# Substitutions in a minibinder against a tail protein

The target was a tail protein.

Target sequence: MPKAGITRNWRGYLAVTKLYEVQEAVYRRLTSDTALMPMIKGVYDYVPEKTLLPYVTFSRVYSEPFETKTSTGEIVTLTLDVFSEAKGKKESIHILKQIEASLTPELEVEGAFLMDQSVVSREVQEIAESLYQATIEYKIKLDWSE

Starting binder sequence: RRSMSRREIIREPRIAAALAAIALNRKKGDKKGAYDALDVLKEAFSPFRDPDNEHFLRHALRILRNRIDKM

Co-folded model of the target and the binder:
């Protein structure tokens, strides 16, 4: 029986998107990684104008709802970009590998149960002379059933 | 309509030419020429700016501008 006002599931979760909570969980995991942080100048949602390379940034975060007989929630797609100006792909690939290692333990997303977390794709390319972009895309399936 | 991939965008003839011009002018030490080529690149990117690639294009332009600034 739905109630007026805020709807909460059997775990007390709000039945609303957790896009911010996913991004924050990733941000905290990456910025707490003592192997990753020495490799980069920072992890950014908004990148300051004169930021030095290499750095990691949130490229794309979006979700789509899902519903099964027993589950209600969303599937979040989160994309991280690495920009590097080192010669060759080595630096960008090493950073990408460390990002993946950092995110291998399941995320703790406030307000939702993590059903699944997986890598959708990885790519590295030279986008201009001595400018490399590495990209890793995750799918994160969240349950905040009523 | 389908968004072009990042690989497709950087291979677009006008974009590829502008990227090459930036590199050439930086190698020659021609700062004004490099800025002019960056302006051409910015205009060449314009038809491809959409939600799927806006982040990529903005970051590429900013990084290239910073390289020219340091010449």

All structures and effects on binding described here were computed by a predictive model, and none was measured at the bench.

## The middle and end of binder helix 4

Round 1 made Phe56Tyr+His59Asn in the binder. Phe56 had rested against target Ile127, while His59 lay against target Val47, Tyr55, Thr57 and Phe83 and hydrogen-bonded to that tyrosine. The variant was predicted to bind better and became the running best. Tyr56 now leaned on target Gln133, and Asn59 kept the bond to Tyr55 and the contact with Phe83. Binder Ile10 and Ile63 also reached target Gln125 and Tyr55, respectively. The smaller residue at 59 may have let the helix settle onto the target's strands, though neither substitution was tested alone.

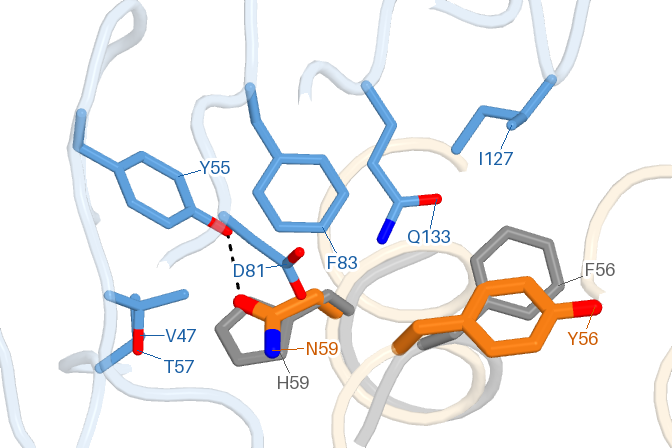
Phe56Tyr+His59Asn, with old side chains in gray, new ones in orange and target residues, including Tyr55, Phe83, Ile127 and Gln133, in blue. Each close-up shows one of several predicted models, with close polar atoms joined by dashes; the text goes by what most predictions agree on, which may be fewer bonds.

Round 2 tried Met4Ala+Arg67Trp. Met4, in a loop, had no steady partner, whereas Arg67 formed a salt bridge with target Glu85 and hydrogen bonds to the backbone of target Glu129 and Ser130. Predicted binding was far worse. The binder could not be placed reliably, so the loss of arginine's polar network was only a possible cause.

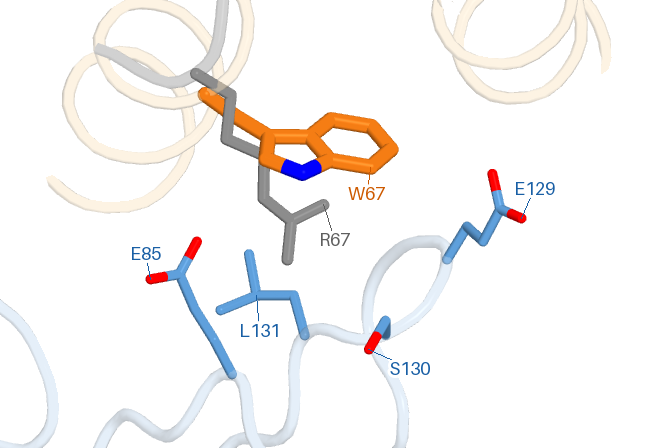
Arg67Trp laid onto the earlier design's pose, near target Glu85, Glu129, Ser130 and Leu131.

Round 3, Arg67Trp+Lys70Met, replaced the same arginine along with a lysine that grazed target Leu52. This pair was predicted to bind far worse. Trp67 hydrogen-bonded to target Glu85 and lay against Ala128 and Leu131, while Met70 met target Lys50 and Leu52. The binder shifted, however, and its Asp52 lost a salt bridge to target Arg60, suggesting that the local gains had a cost elsewhere.

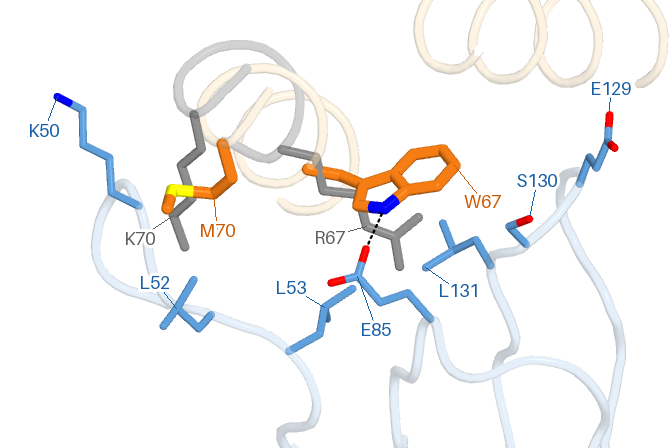
Arg67Trp+Lys70Met near target Lys50, Leu52, Glu85 and Leu131, with the old binder laid onto the new pose.

## The target's strands and flanking loops

In round 4 the substitutions were Ile10Val+His55Lys. Ile10, on helix 1, had touched target Gln125 and Ile127, and His55, on helix 4, target Ser59. The prediction was for worse binding. Lys55 added a salt bridge to target Asp45 and bonds to the backbone of Asp45 and Phe58, but Val10 no longer reached Gln125. Lost packing, or the cost of stripping water from lysine, may have outweighed the new bonds.

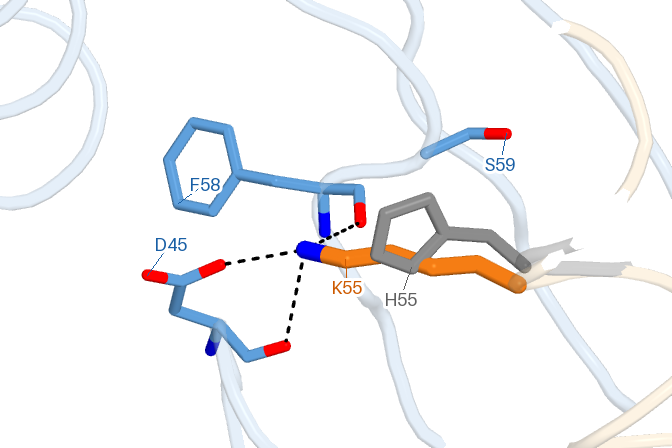
His55Lys with target Asp45, Phe58 and Ser59.

Asn59Leu+Arg67Trp followed in round 5, replacing the asparagine beside target Tyr55 and Phe83 and the arginine paired with target Glu85. It was predicted to bind far worse. Leu59, whose side chain cannot hydrogen-bond, touched only target Ser59. Trp67 again met target Glu85, Ala128 and Leu131, while binder Arg62 and Ile63 lost packing with target Glu49 and Leu53, hinting at a less well seated helix.

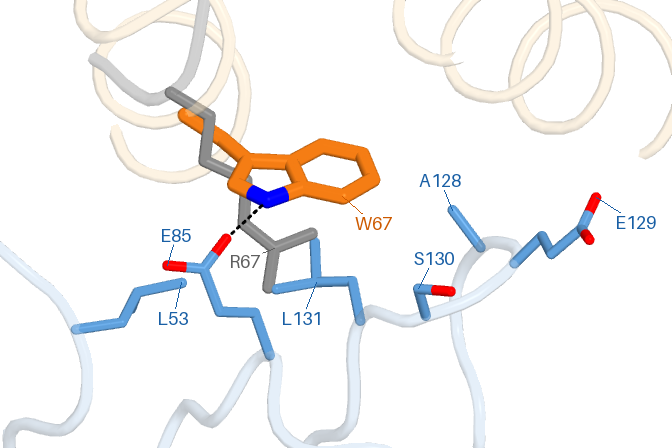
Arg67Trp near target Glu85, Ala128 and Leu131, with the old binder laid onto the new pose.

Round 6 tested Arg6Glu+Arg67Lys. Arg6, on helix 1, lay against target Gln133, and Arg67 linked target Glu85 with the Glu129 loop. The design was predicted to bind worse. Glu6 hydrogen-bonded to Gln133 but brought a negative charge close to target Asp81. Lys67 kept the salt bridge without arginine's bonds to the loop backbone. Either change could have accounted for the decline.

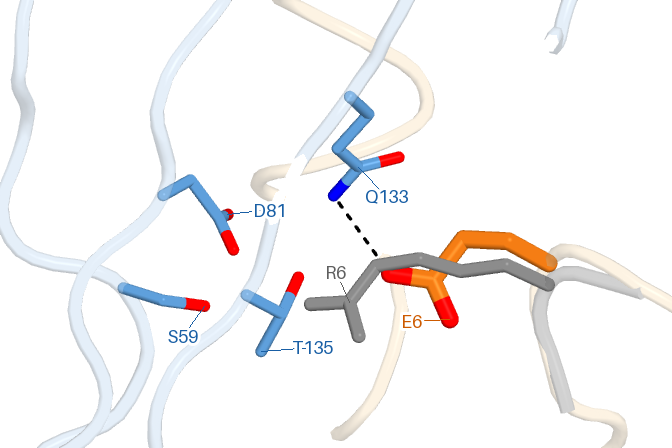
Arg6Glu with target Ser59, Asp81, Gln133 and Thr135.

Round 7 introduced Arg67Trp+Lys70Glu at the positions facing target Glu85 and Leu52. Binding was predicted to be far worse than for the running best. No dependable arrangement of the complex emerged, leaving no contacts to explain the result.

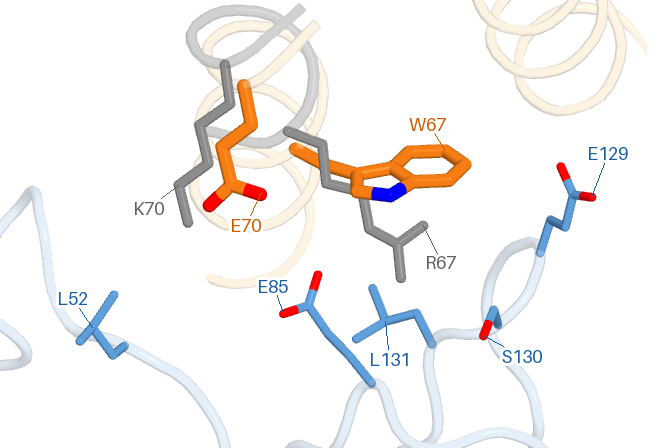
Arg67Trp+Lys70Glu laid onto the earlier design's pose, near target Leu52, Glu85 and Leu131.

In round 8, Leu19Gln+Arg67Glu changed a helix 2 leucine that brushed target Ile127 and Ala128, and reversed the charge paired with target Glu85. The variant was predicted to bind far worse, and its position on the target was uncertain. A glutamate facing target Glu85 and Glu129 would plausibly have been repelled.

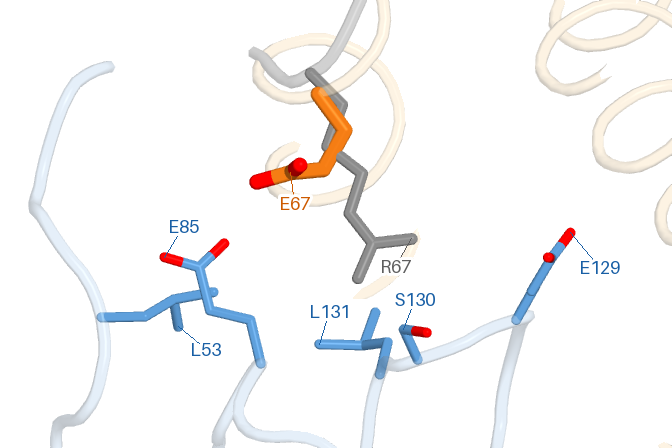
Arg67Glu with target Leu53, Glu85, Glu129 and Ser130.

Round 9 combined Ala60Leu+Arg67Trp. Ala60, in the middle of helix 4, had only skimmed target Ile127, and Arg67 still held target Glu85 and the Glu129 loop. This design was predicted to bind far better and became the running best.

Leu60 made light contact with target Phe83 and Ile127. Trp67 hydrogen-bonded to target Glu85 and rested on Leu131, using both its ring nitrogen and its nonpolar surface. Binder Arg26 took up a salt bridge with Glu85, binder His55 bonded to target Asp45, and binder Asn59 left target Tyr55 and Phe83. Since Trp67 had fared badly with other partners, leucine may have seated the helix in a way that suited the large ring. The Arg26 bridge was not explanation enough, having also appeared in rounds 3 and 5, and Leu60 was never tested alone.

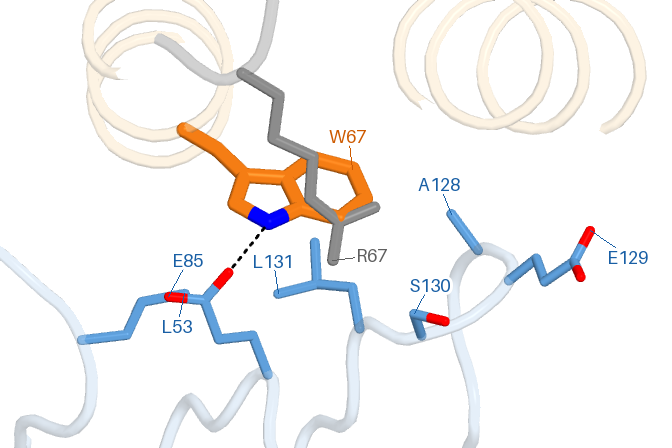
Arg67Trp with target Glu85, Ala128, Glu129 and Leu131.

## Helix 4 along the target loop from Asp45 to Leu53

Round 10 made His55Lys+Ile63Ala. His55 now hydrogen-bonded to target Asp45 and the backbone of Asp45 and Phe58, and also touched Tyr46 and Ser59. Ile63 sat against target Val47, Tyr55 and Phe83. Predicted binding was about the same, and the running best was retained. Lys55 formed a salt bridge with Asp45, Ala63 kept only Phe83, and binder Leu60 pressed closer to that ring, perhaps offsetting the lost bulk.

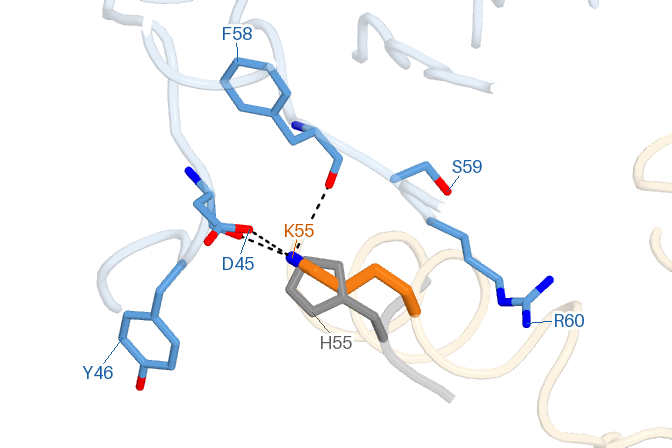
His55Lys with target Asp45, Tyr46, Phe58 and Ser59.

Round 11, His55Lys+Asp69Glu, altered the same histidine beside target Asp45 and an aspartate with no steady partner. The pair was predicted to bind worse. Lys55 again paired with Asp45 but lacked histidine's contacts with target Tyr46 and Phe58, and Glu69 scarcely reached target Lys50. Binder Asn59 lost its bond to the backbone of target Val47. Several small losses may have added up.

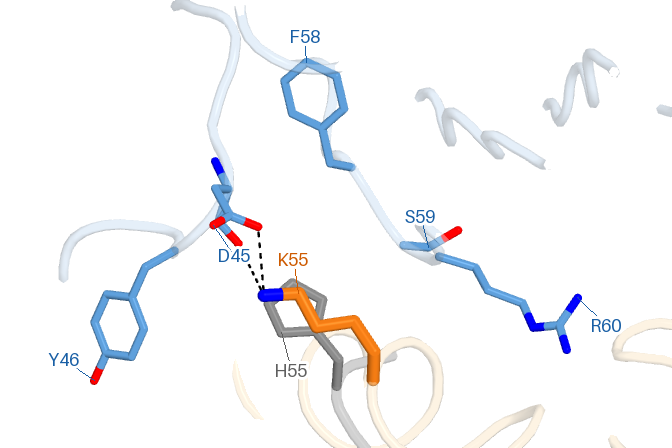
His55Lys beside target Asp45, Tyr46, Ser59 and Arg60.

Ile15Val+Lys70Glu came in round 12. Ile15, on helix 2, made no lasting target contact, while Lys70 lay on target Leu52 and formed a salt bridge with Glu85. Predicted binding was essentially unchanged, and neither substitution was kept. Glu70 still touched Leu52, despite the like charge of Glu85 nearby. The lysine's bridge may have mattered little, or a new one between binder Arg62 and target Glu49 compensated.

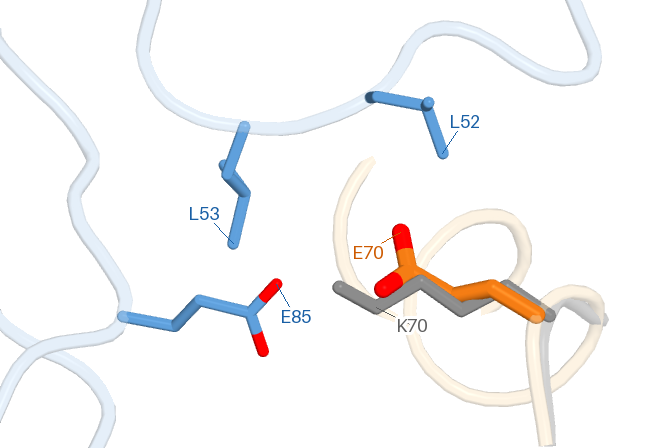
Lys70Glu with target Leu52, Leu53 and Glu85.

Round 13 tested Arg6Tyr+Arg62Tyr. Arg6 had paired with target Asp81 and hydrogen-bonded to Ser59, and Arg62 had touched target Val47 and bonded to its backbone. The result was far worse predicted binding. Tyr6 turned to target Gln133, while Tyr62 kept Val47 and added target Tyr46. Binder His55 lost its hold on target Asp45. That loss and the missing Asp81 salt bridge were plausible causes.

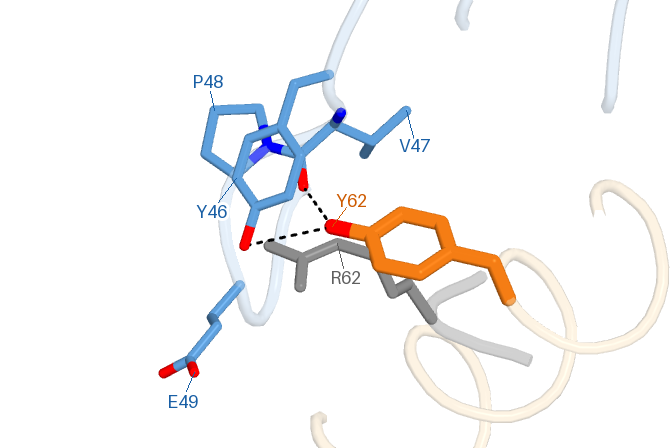
Arg62Tyr with target Tyr46, Val47, Pro48 and Glu49.

In round 14, Asn59Arg+Ile63Val replaced an asparagine bonded to the backbone of target Asp45 and Val47, and the isoleucine against target Val47, Tyr55 and Phe83. The variant was predicted to bind far worse. Neither new residue touched Val47. Arg59 bonded to the backbone of target Asp45 and Phe58, and binder His55 lost Asp45, so the long arginine may have displaced its neighbor.

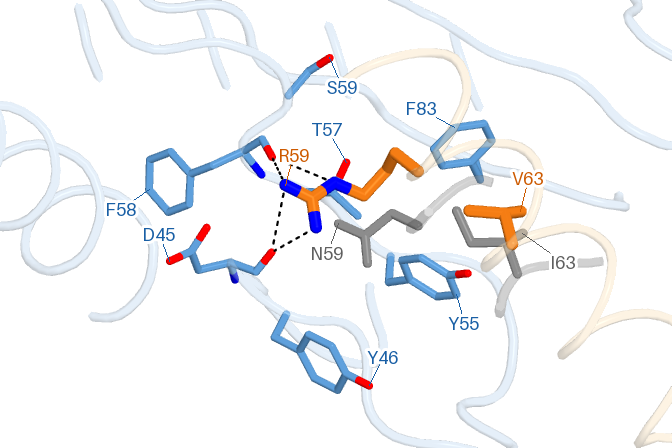
Asn59Arg+Ile63Val with target Asp45, Tyr55, Thr57, Phe58 and Phe83.

## Around target Ile127, Arg60 and Lys50

Round 15 tried Leu19Lys+Asp52Glu. Leu19 had lightly touched target Ile127 and Ala128, and the loop residue Asp52 had paired with target Arg60. Binding was predicted to be far worse. Glu52 preserved the salt bridge and Lys19 bonded to the backbone of Ile127, but binder Ile10 lost its contact with that residue. A charge beside this nonpolar patch may have disturbed it, although the contacts hardly explained so large a drop.

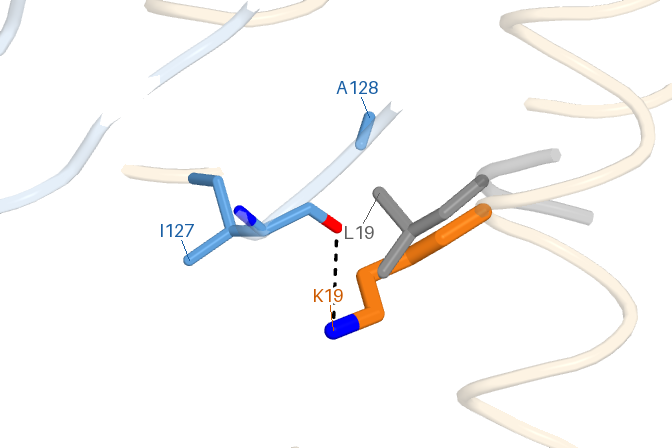
Leu19Lys with target Ile127 and Ala128.

Round 16 made Arg7Gly+Asn66Leu. Arg7, on helix 1, had formed a salt bridge with target Glu123. Asn66 had bonded to the backbone of target Pro48 and Lys50 while lying against Glu49 and Lys50. This design was predicted to bind far worse. Gly7 offered Glu123 only a backbone hydrogen bond, and Leu66 simply rested on Lys50. Binder Arg26 and Lys27 also lost their bridges to target Glu85 and Glu129, suggesting that removing the polar anchors had loosened helix 2 as well.

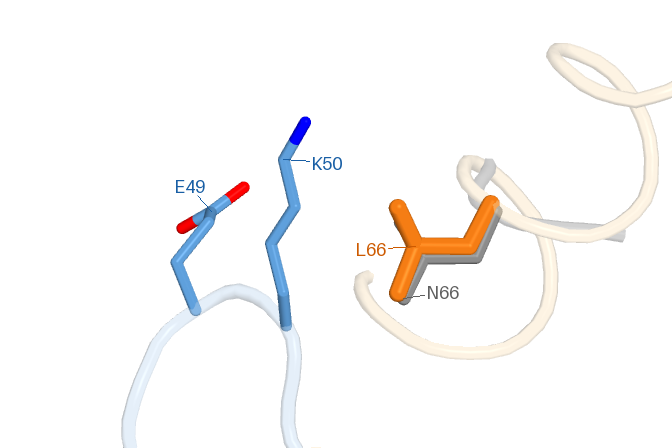
Asn66Leu near target Glu49 and Lys50, with the old binder laid onto the new pose.

In round 17 the substitutions were Tyr56His+Leu60Phe. Tyr56 had touched and hydrogen-bonded to target Gln133, and Leu60 had just reached target Phe83 and Ile127. The pair was predicted to bind worse. Phe60 made fuller contact with both residues, but His56 left Gln133 for target Ser59 and Arg60, and binder His55 lost target Tyr46 and Phe58. The extra packing apparently did not repay those losses.

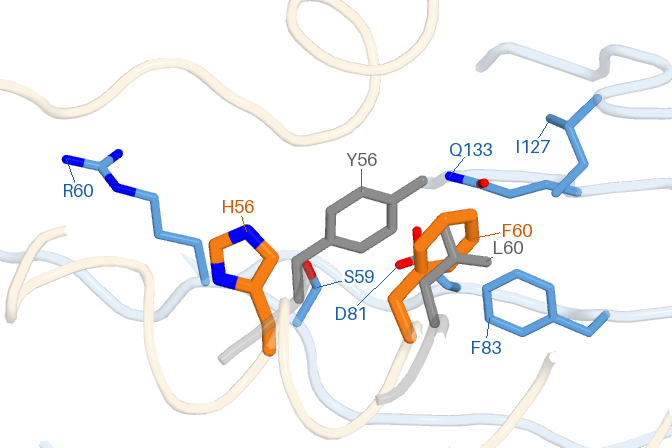
Tyr56His+Leu60Phe with target Ser59, Arg60, Phe83, Ile127 and Gln133.

## The whole interface

The overall best was the round 9 design, carrying Phe56Tyr+His59Asn+Ala60Leu+Arg67Trp. It was predicted to bind far better than the starting binder, with a confidently modelled interface.

Final binder sequence: RRSMSRREIIREPRIAAALAAIALNRKKGDKKGAYDALDVLKEAFSPFRDPDNEHYLRNLLRILRNWIDKM

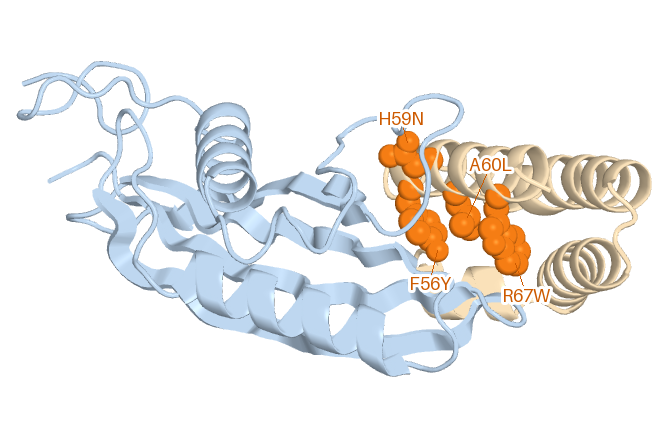
The final complex, with the target in pale blue, the binder in pale orange and side chains that differ from the start as orange spheres.

The predictions favored a binder whose helix 4 offered compact hydrogen-bonding side chains, His55, Asn59 and Asn66, to the target loop from Asp45 to Lys50, with Arg62 alongside and Tyr56 reaching target Gln133. Nonpolar Leu60 and Ile63 faced the patch around target Phe83, and Trp67 was favored only in company with Leu60. Binder Ile10 covered target Ile127. Around this core, binder Arg6, Arg7, Arg26 and Lys27 matched target Asp81, Glu123, Glu85 and Glu129, and binder Asp52 matched target Arg60.

Because substitutions came in pairs, preferences at single positions remained inferences. Binder positions 15, 63 and 70 each tolerated a change in one pairing. The predictions argued against glutamate at 6 or 67, removing the helix 1 arginines, polar residues at 19, leucine or arginine at 59, and leucine at 66. Lysine at 55 never came with a predicted gain despite its salt bridge, and added contacts were generally disfavored when they cost the binder its existing hold on the target's Asp45 loop.